# Fitting a minibinder to a DUF6933 protein

The target is a DUF6933 domain-containing protein from Cellvibrionaceae, and the sequence shown may be just one domain of it.

Target sequence: MLTLKCTKKVQTYLHLKPSELAELVQSEEGLGAWYVNLFYVDRQKCIVFMNEKTLLSFLLFGFDRASSPKEELPEQCINGIIQLLTMEDFPNDSIGALLTYSQNFRYMKTTDRKTLGNMNDLIYLYESMILAQGGLQYCDLTGIIREINRTPQRNIDWEYPIDKAKVVLGEIAYKLKNHVIVH

Its site centers on a helical stretch from Asp121 to Ala132, with Arg43, Pro152, Trp158 and Tyr160 in loops nearby. The binder has 66 residues and meets the site with two helices.

Starting design: MLSLEYLEEDINSFKRLIKKHKKKIKKLGNPDLIKVHKETLKELKKSYKRIKEIYKEQEEKEEAAQ

All structures and binding outcomes here come from computation, and none is a laboratory measurement. Each step mutates the current lead, initially the starting design. Residues belong to the binder unless identified as the target's.

## The first helix and the loop beyond it

His21 hydrogen-bonds to target Ser128, and Lys24 forms a salt bridge with target Asp121. If the current lead acquires His21→Asn and Lys24→His, which way does binding move? Sharply downward, the prediction says, with no reliable placement of the binder. Shorter Asn may miss the serine, and a mostly neutral His is a poor substitute for lysine's charge.

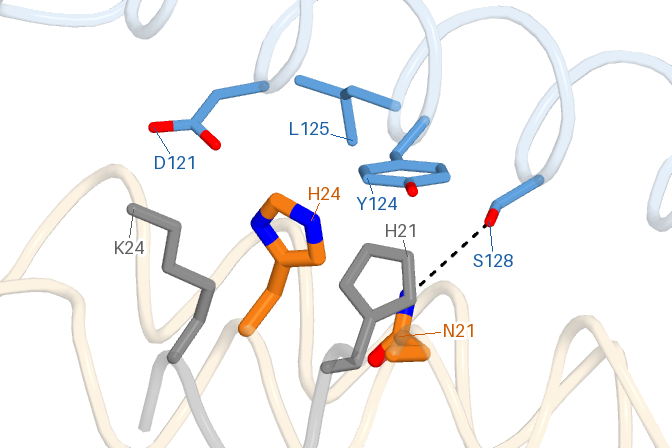
His21→Asn and Lys24→His near target Asp121, Tyr124 and Ser128, with old side chains gray, new ones orange and target residues blue. Dashes in these pictures mark polar contacts in a single prediction; the discussion ignores those that don't recur across predictions.

Are His21→Ala and Asn30→Ala, at residues touching target Ser128 and Trp158 respectively, enhancing, neutral or detrimental? Strongly detrimental to predicted affinity. Ala21 rests against target Tyr124, Ala30 has no lasting partner, and the binder shifts, losing Ser47's hydrogen bond to the backbone of target Ala132. Alanine's side chain cannot hydrogen-bond, so His21 may have been holding the helix in register.

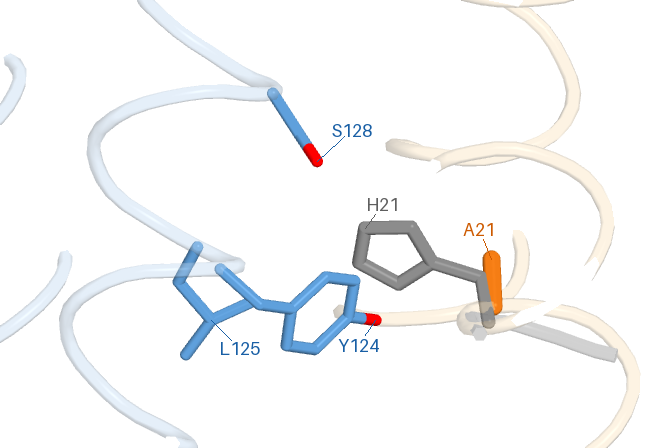
His21→Ala beside target Tyr124, Leu125 and Ser128.

Tyr6 lies against target Arg43, while Asp10 forms a salt bridge with it, close to the like-charged target Asp42. Do Tyr6→Asn and Asp10→Gly weaken or strengthen the grip? They weaken the predicted grip greatly, leaving the binder's position uncertain. Gly10 gives up the charge pairing and may also destabilize the helix.

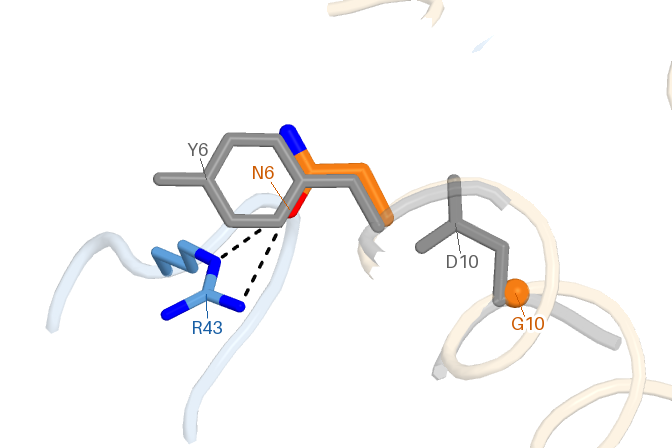
Tyr6→Asn and Asp10→Gly near target Arg43.

Phe14 touches target Leu131, and Leu17 touches target Glu127 and Ser128. Would Phe14→Met with Leu17→Ile tighten or loosen the hold? Loosen it badly, by prediction, and no dependable arrangement emerges. Isoleucine branches close to the backbone and may fit poorly where leucine sits, although Met14 could share the blame.

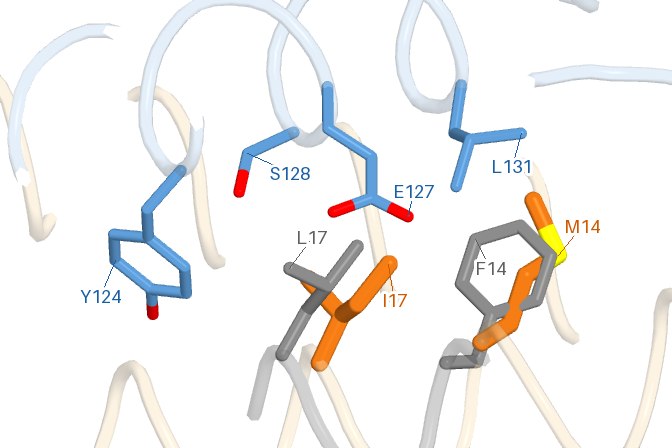
Leu17→Ile and Phe14→Met facing target Tyr124, Glu127, Ser128 and Leu131.

## The target's loops and helical face

Tyr6 leans on target Arg43, and Asp32 on target Pro152. Do Tyr6→Asp and Asp32→Glu make this a weaker binder? No, it is predicted to be stronger, and it becomes the current lead. Asp6 still touches the arginine, now with a complementary charge. The longer Glu32 keeps the proline contact and hydrogen-bonds to target Tyr160, while Asn30 also reaches the proline. Either mutation could account for the gain.

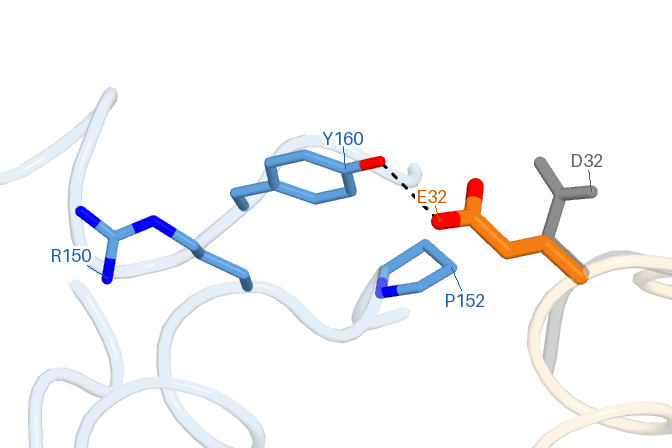
Asp32→Glu beside target Arg150, Pro152 and Tyr160.

Leu17 now meets target Tyr124, Glu127 and Ser128, while Leu33 grazes target Thr151, Pro152 and Trp158. Would Leu17→Phe and Leu33→Trp strengthen the grip? No, predicted binding falls steeply, and the complex cannot be modelled with confidence. The bulky tryptophan may lack room against the target's loops, but this pair does not isolate it.

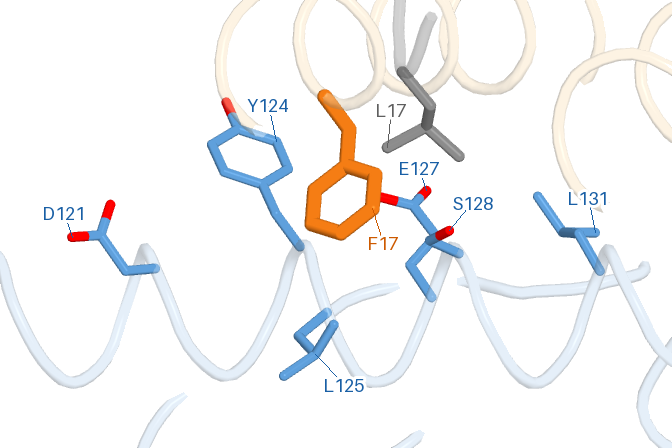
Leu17→Phe facing target Asp121, Tyr124, Leu125, Glu127, Ser128 and Leu131.

Leu33 only brushes those loops, and Glu43 only brushes target Ala132. With Leu33→Val and Glu43→Gly, where does binding go? Upward in the prediction, making this the current lead. Val33 nestles against target Pro152 and Trp158, and Gly43 still just grazes the alanine. Thr40 gains target Met129 and Leu44 gains target Leu131 and Ala132, though Asn30 leaves the proline. Smaller residues seem to let the second helix settle closer.

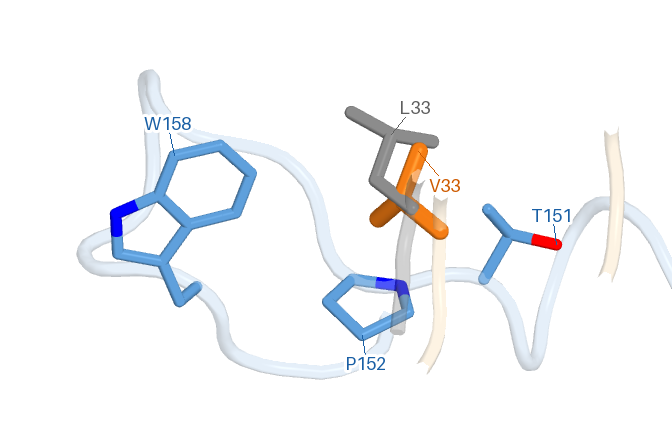
Leu33→Val beside target Thr151, Pro152 and Trp158.

## Along the second helix

Asn30 contacts target Trp158, and Thr40 contacts target Ser128 and Met129. How should Asn30→Met with Thr40→Leu be classified? As detrimental to computed affinity. Both keep their partners and Met30 adds target Pro152, but Val36 loses target Leu125 and Glu39 moves away from the like-charged target Glu147. The extra bulk may push the helix outward.

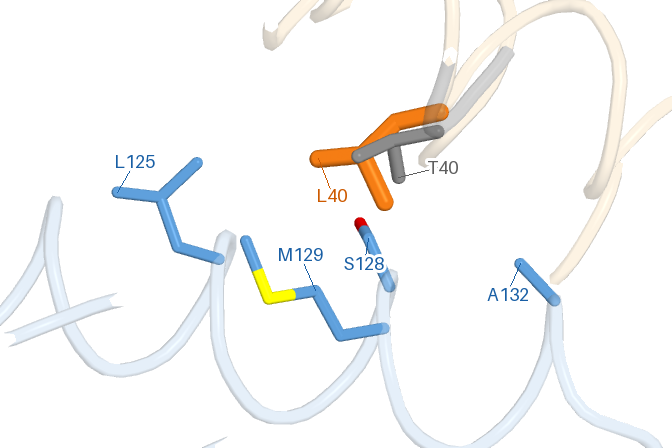
Thr40→Leu against target Leu125, Ser128, Met129 and Ala132.

Gly43 skims target Ala132, and Ser47 hydrogen-bonds to the backbone of target Leu131 and Ala132. Do Gly43→Ala and Ser47→Ile weaken or strengthen the hold? They are predicted to weaken it severely. Ala43 still skims the alanine, and Ile47 touches it but has no hydroxyl to offer. Thr40 loses target Met129 and Leu44 loses target Leu131, suggesting both a missing polar anchor and a looser fit.

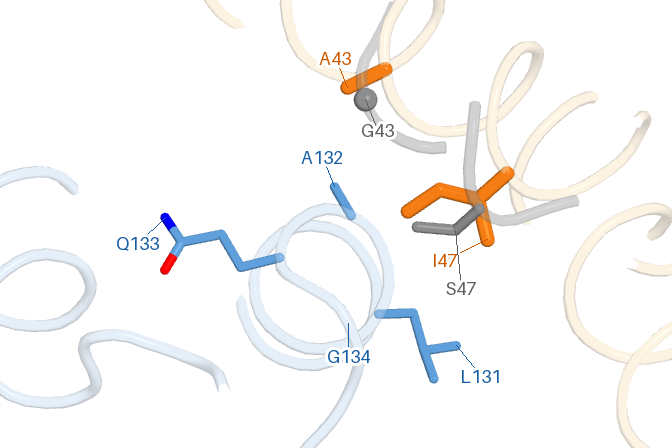
Ser47→Ile and Gly43→Ala near target Leu131, Ala132, Gln133 and Gly134.

Glu32 touches target Pro152 and bonds to target Tyr160, while Gly43 lies lightly by target Ala132. Would Glu32→Asp and Gly43→Glu, both reversions, tighten or loosen the grip? Loosen it, as modelled. Asp32 keeps only the proline, and Glu43 adds no firm contact. Leu17 regains target Ser128, but the contacts that Thr40 and Leu44 gained alongside Val33 and Gly43 vanish, hinting that glycine permits that close approach.

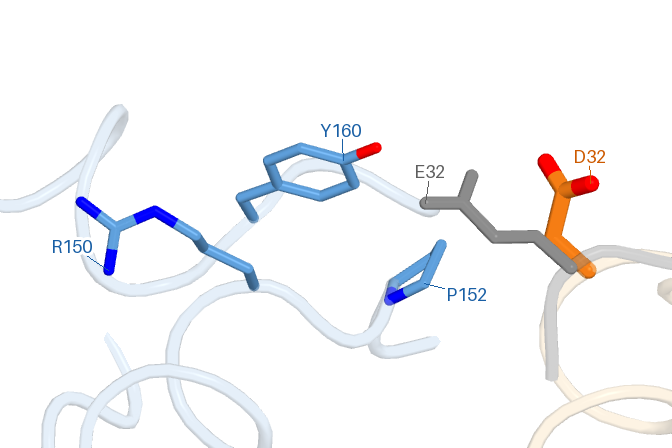
Glu32→Asp near target Arg150, Pro152 and Tyr160.

## Both helices against the central stretch

Phe14 rests on target Leu131, and Lys24 pairs with target Asp121. Do Phe14→Val and Lys24→Asn make a weaker binder? No, predicted binding is about unchanged, and the current lead stays. Val14 keeps the leucine contact, Asn24 merely grazes target Tyr124, and small contacts shift elsewhere. Neither the ring nor this salt bridge appears essential, which points toward His21 in the earlier loss involving Lys24.

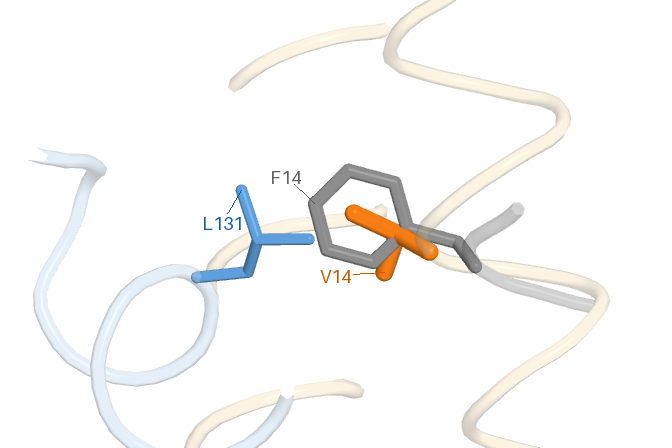
Phe14→Val beside target Leu131.

His37 brushes target Leu125, and Ser47 bonds to the backbone of target Leu131 and Ala132. Would His37→Ile and Ser47→Val strengthen the grip? No, the computed grip is far weaker, and the binder sits differently. Ile37 grazes target Phe61 and Gly62, while Val47 meets target Ile82 and Gln83. Losing serine's hydroxyl is again a plausible cause, though His37 changes too.

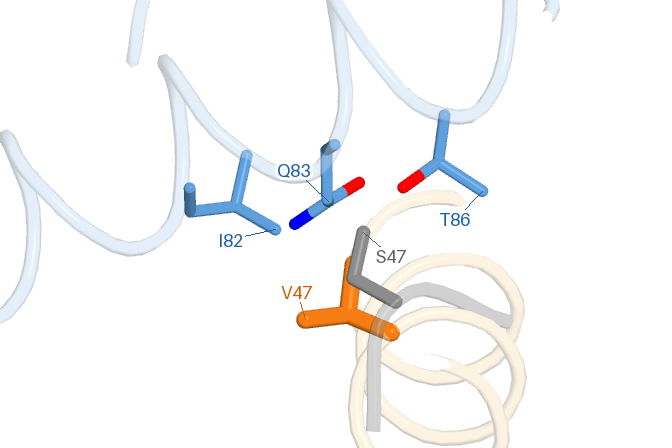
Ser47→Val with target Ile82, Gln83 and Thr86, the old binder superimposed on the variant.

Phe14 contacts target Leu131, and Leu17 contacts target Tyr124 and Glu127. Given Phe14→Tyr and Leu17→Phe, which way does binding move? Probably nowhere: the prediction is flat, and the pair is not kept. Tyr14 hydrogen-bonds to that leucine's backbone. Phe17 adds target Ser128 and Leu131, and its backbone bonds to target Tyr124. These gains may be offset as Arg16 loses target Glu127 and Val33 loses target Trp158. Since Phe17 can fit, Trp33 looks the likelier cause of their earlier joint decline.

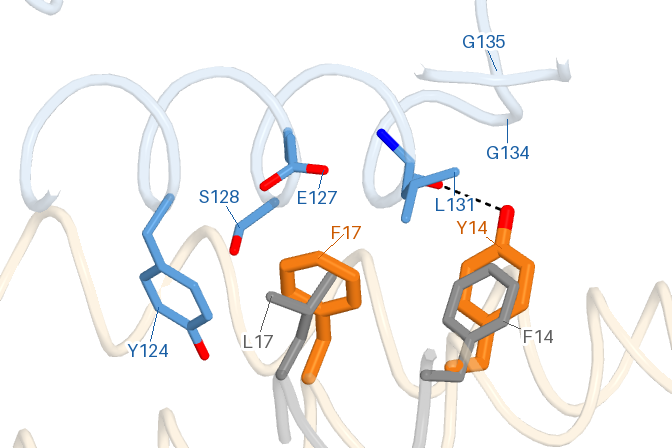
Leu17→Phe and Phe14→Tyr near target Tyr124, Glu127, Ser128, Leu131, Gly134 and Gly135.

## Charged and polar contacts and their neighbors

Arg16 forms a salt bridge with target Glu127, and Glu32 bonds to target Tyr160. Are Arg16→Lys and Glu32→Asp enhancing, neutral or detrimental? Neutral for predicted affinity, so the current lead stands. Lys16 finds no stable partner, Asp32 touches only target Pro152, and Val33 loses target Trp158, while Asp6 gains a backbone hydrogen bond to target Arg43. Both polar links seem dispensable here, implicating Glu43 in the earlier double reversion.

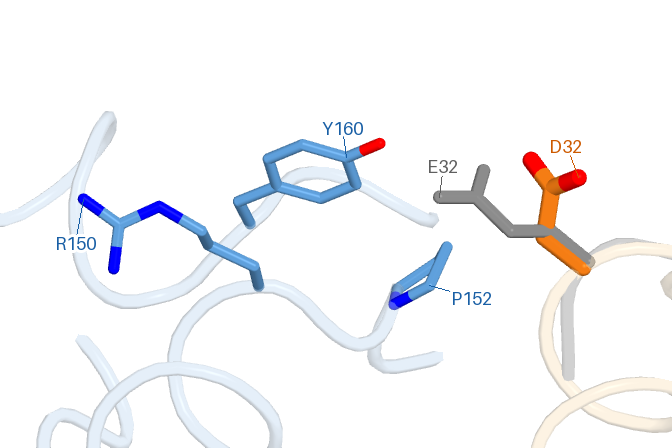
Glu32→Asp with target Arg150, Pro152 and Tyr160.

Leu17 lies on target Tyr124 and Glu127, and His21 bonds to target Ser128. Do Leu17→Ile and His21→Arg weaken or strengthen the grip? They are expected to weaken it drastically, and the binder has no trustworthy placement. Arginine may be too long for histidine's niche. Both Ile17 and other replacements of His21 appear in earlier large losses, so either could be responsible.

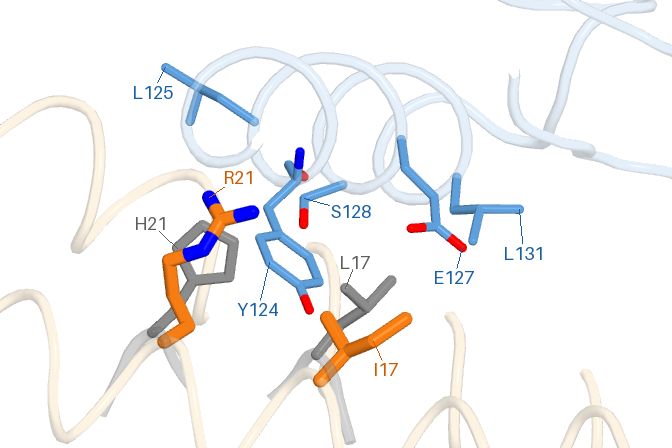
His21→Arg and Leu17→Ile near target Tyr124, Leu125, Glu127, Ser128 and Leu131, with the variant superimposed on the current lead.

Asp6 touches target Arg43, and Glu32 touches target Pro152 and Tyr160. Would Asp6→Ser and Glu32→Ile tighten or loosen the hold? Loosen it, the calculation suggests. Ser6 makes a backbone hydrogen bond to the arginine, and Ile32 retains only the proline. Asp32 can lose the tyrosine without clear cost, so the removal of negative charge at one or both positions may matter more.

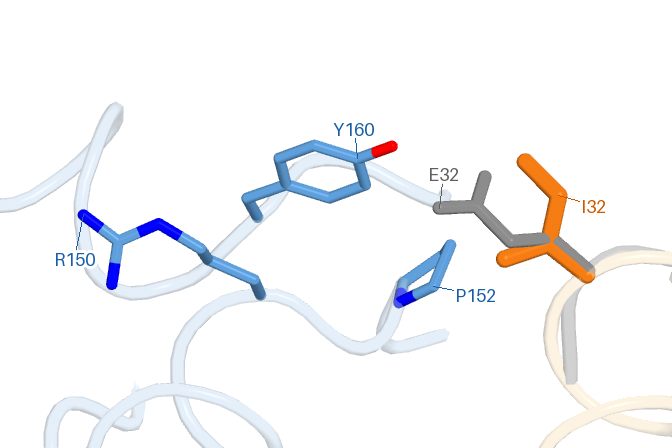
Glu32→Ile near target Arg150, Pro152 and Tyr160.

Lys20 lies along target Tyr124, and Gly43 grazes target Ala132. Do Lys20→Glu and Gly43→Tyr make a weaker binder? Yes, weaker by prediction. Glu20 has no persistent contact, and its charge may suit the nearby target Asp121 and Glu127 poorly. Tyr43 presses on the alanine, but Leu44 loses target Leu131, as it does alongside Ala43 and Glu43.

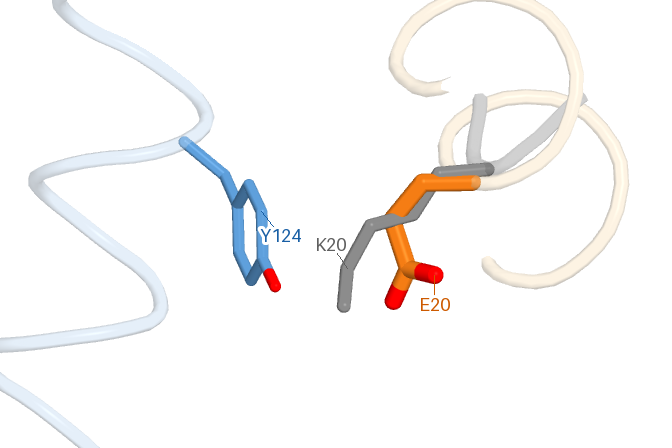
Lys20→Glu beside target Tyr124.

Glu32 meets target Pro152 and Tyr160, while Leu44 fits against target Ser128, Leu131 and Ala132. Would Glu32→Asp and Leu44→Phe strengthen the grip? No, the predicted grip is much weaker, with no convincing bound structure. Because Asp32 is tolerated alongside Lys16, suspicion falls on Phe44, whose rigid ring may crowd this snug spot.

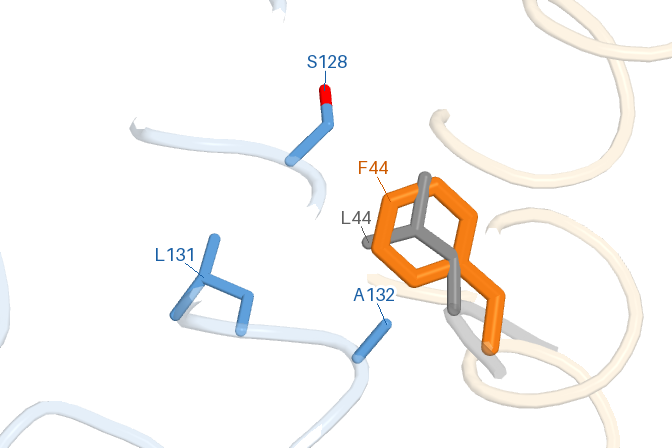
Leu44→Phe facing target Ser128, Leu131 and Ala132.

## What the target wants from a binder

The best design carries Tyr6→Asp, Asp32→Glu, Leu33→Val and Glu43→Gly. It is predicted to bind far better than the starting design, through a confidently modelled interface.

Final design: MLSLEDLEEDINSFKRLIKKHKKKIKKLGNPEVIKVHKETLKGLKKSYKRIKEIYKEQEEKEEAAQ

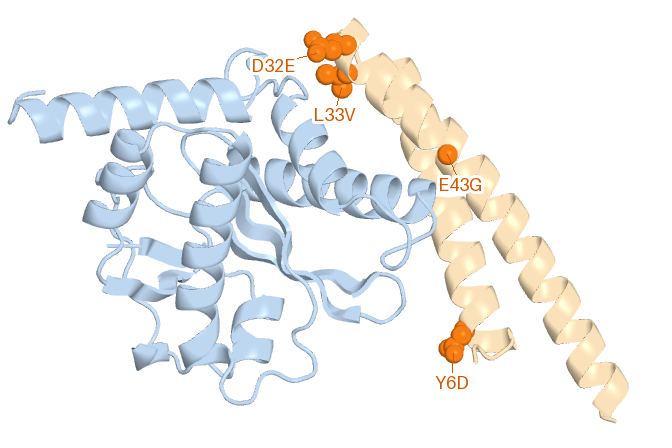
The whole final complex, with the target pale blue, the binder pale orange and side chains that differ from the start as orange spheres.

Mutations come in pairs, so preferences at single positions are inferences. The predictions favor two polar anchors on the target's helical stretch: His21 bonding to target Ser128, and Ser47 bonding to the backbone of target Leu131 and Ala132. Around them, they favor a close fit from modest side chains, with Thr40 and Leu44 on that stretch, Gly43 leaving room, and Val33 against target Pro152 and Trp158.

At the edges, they favor acidic residues at positions 6 and 10 by target Arg43, an acid at 32 by target Pro152, and Lys20 along target Tyr124. Position 14 accepts Phe, Val or Tyr against target Leu131, and position 17 accepts Leu or, alongside Tyr14, Phe. The salt bridges from Arg16 and Lys24 appear optional.

The predictions argue against replacing either polar anchor, placing Ile at 17 or Gly at 10, and adding bulk at 33, 40, 43 or 44.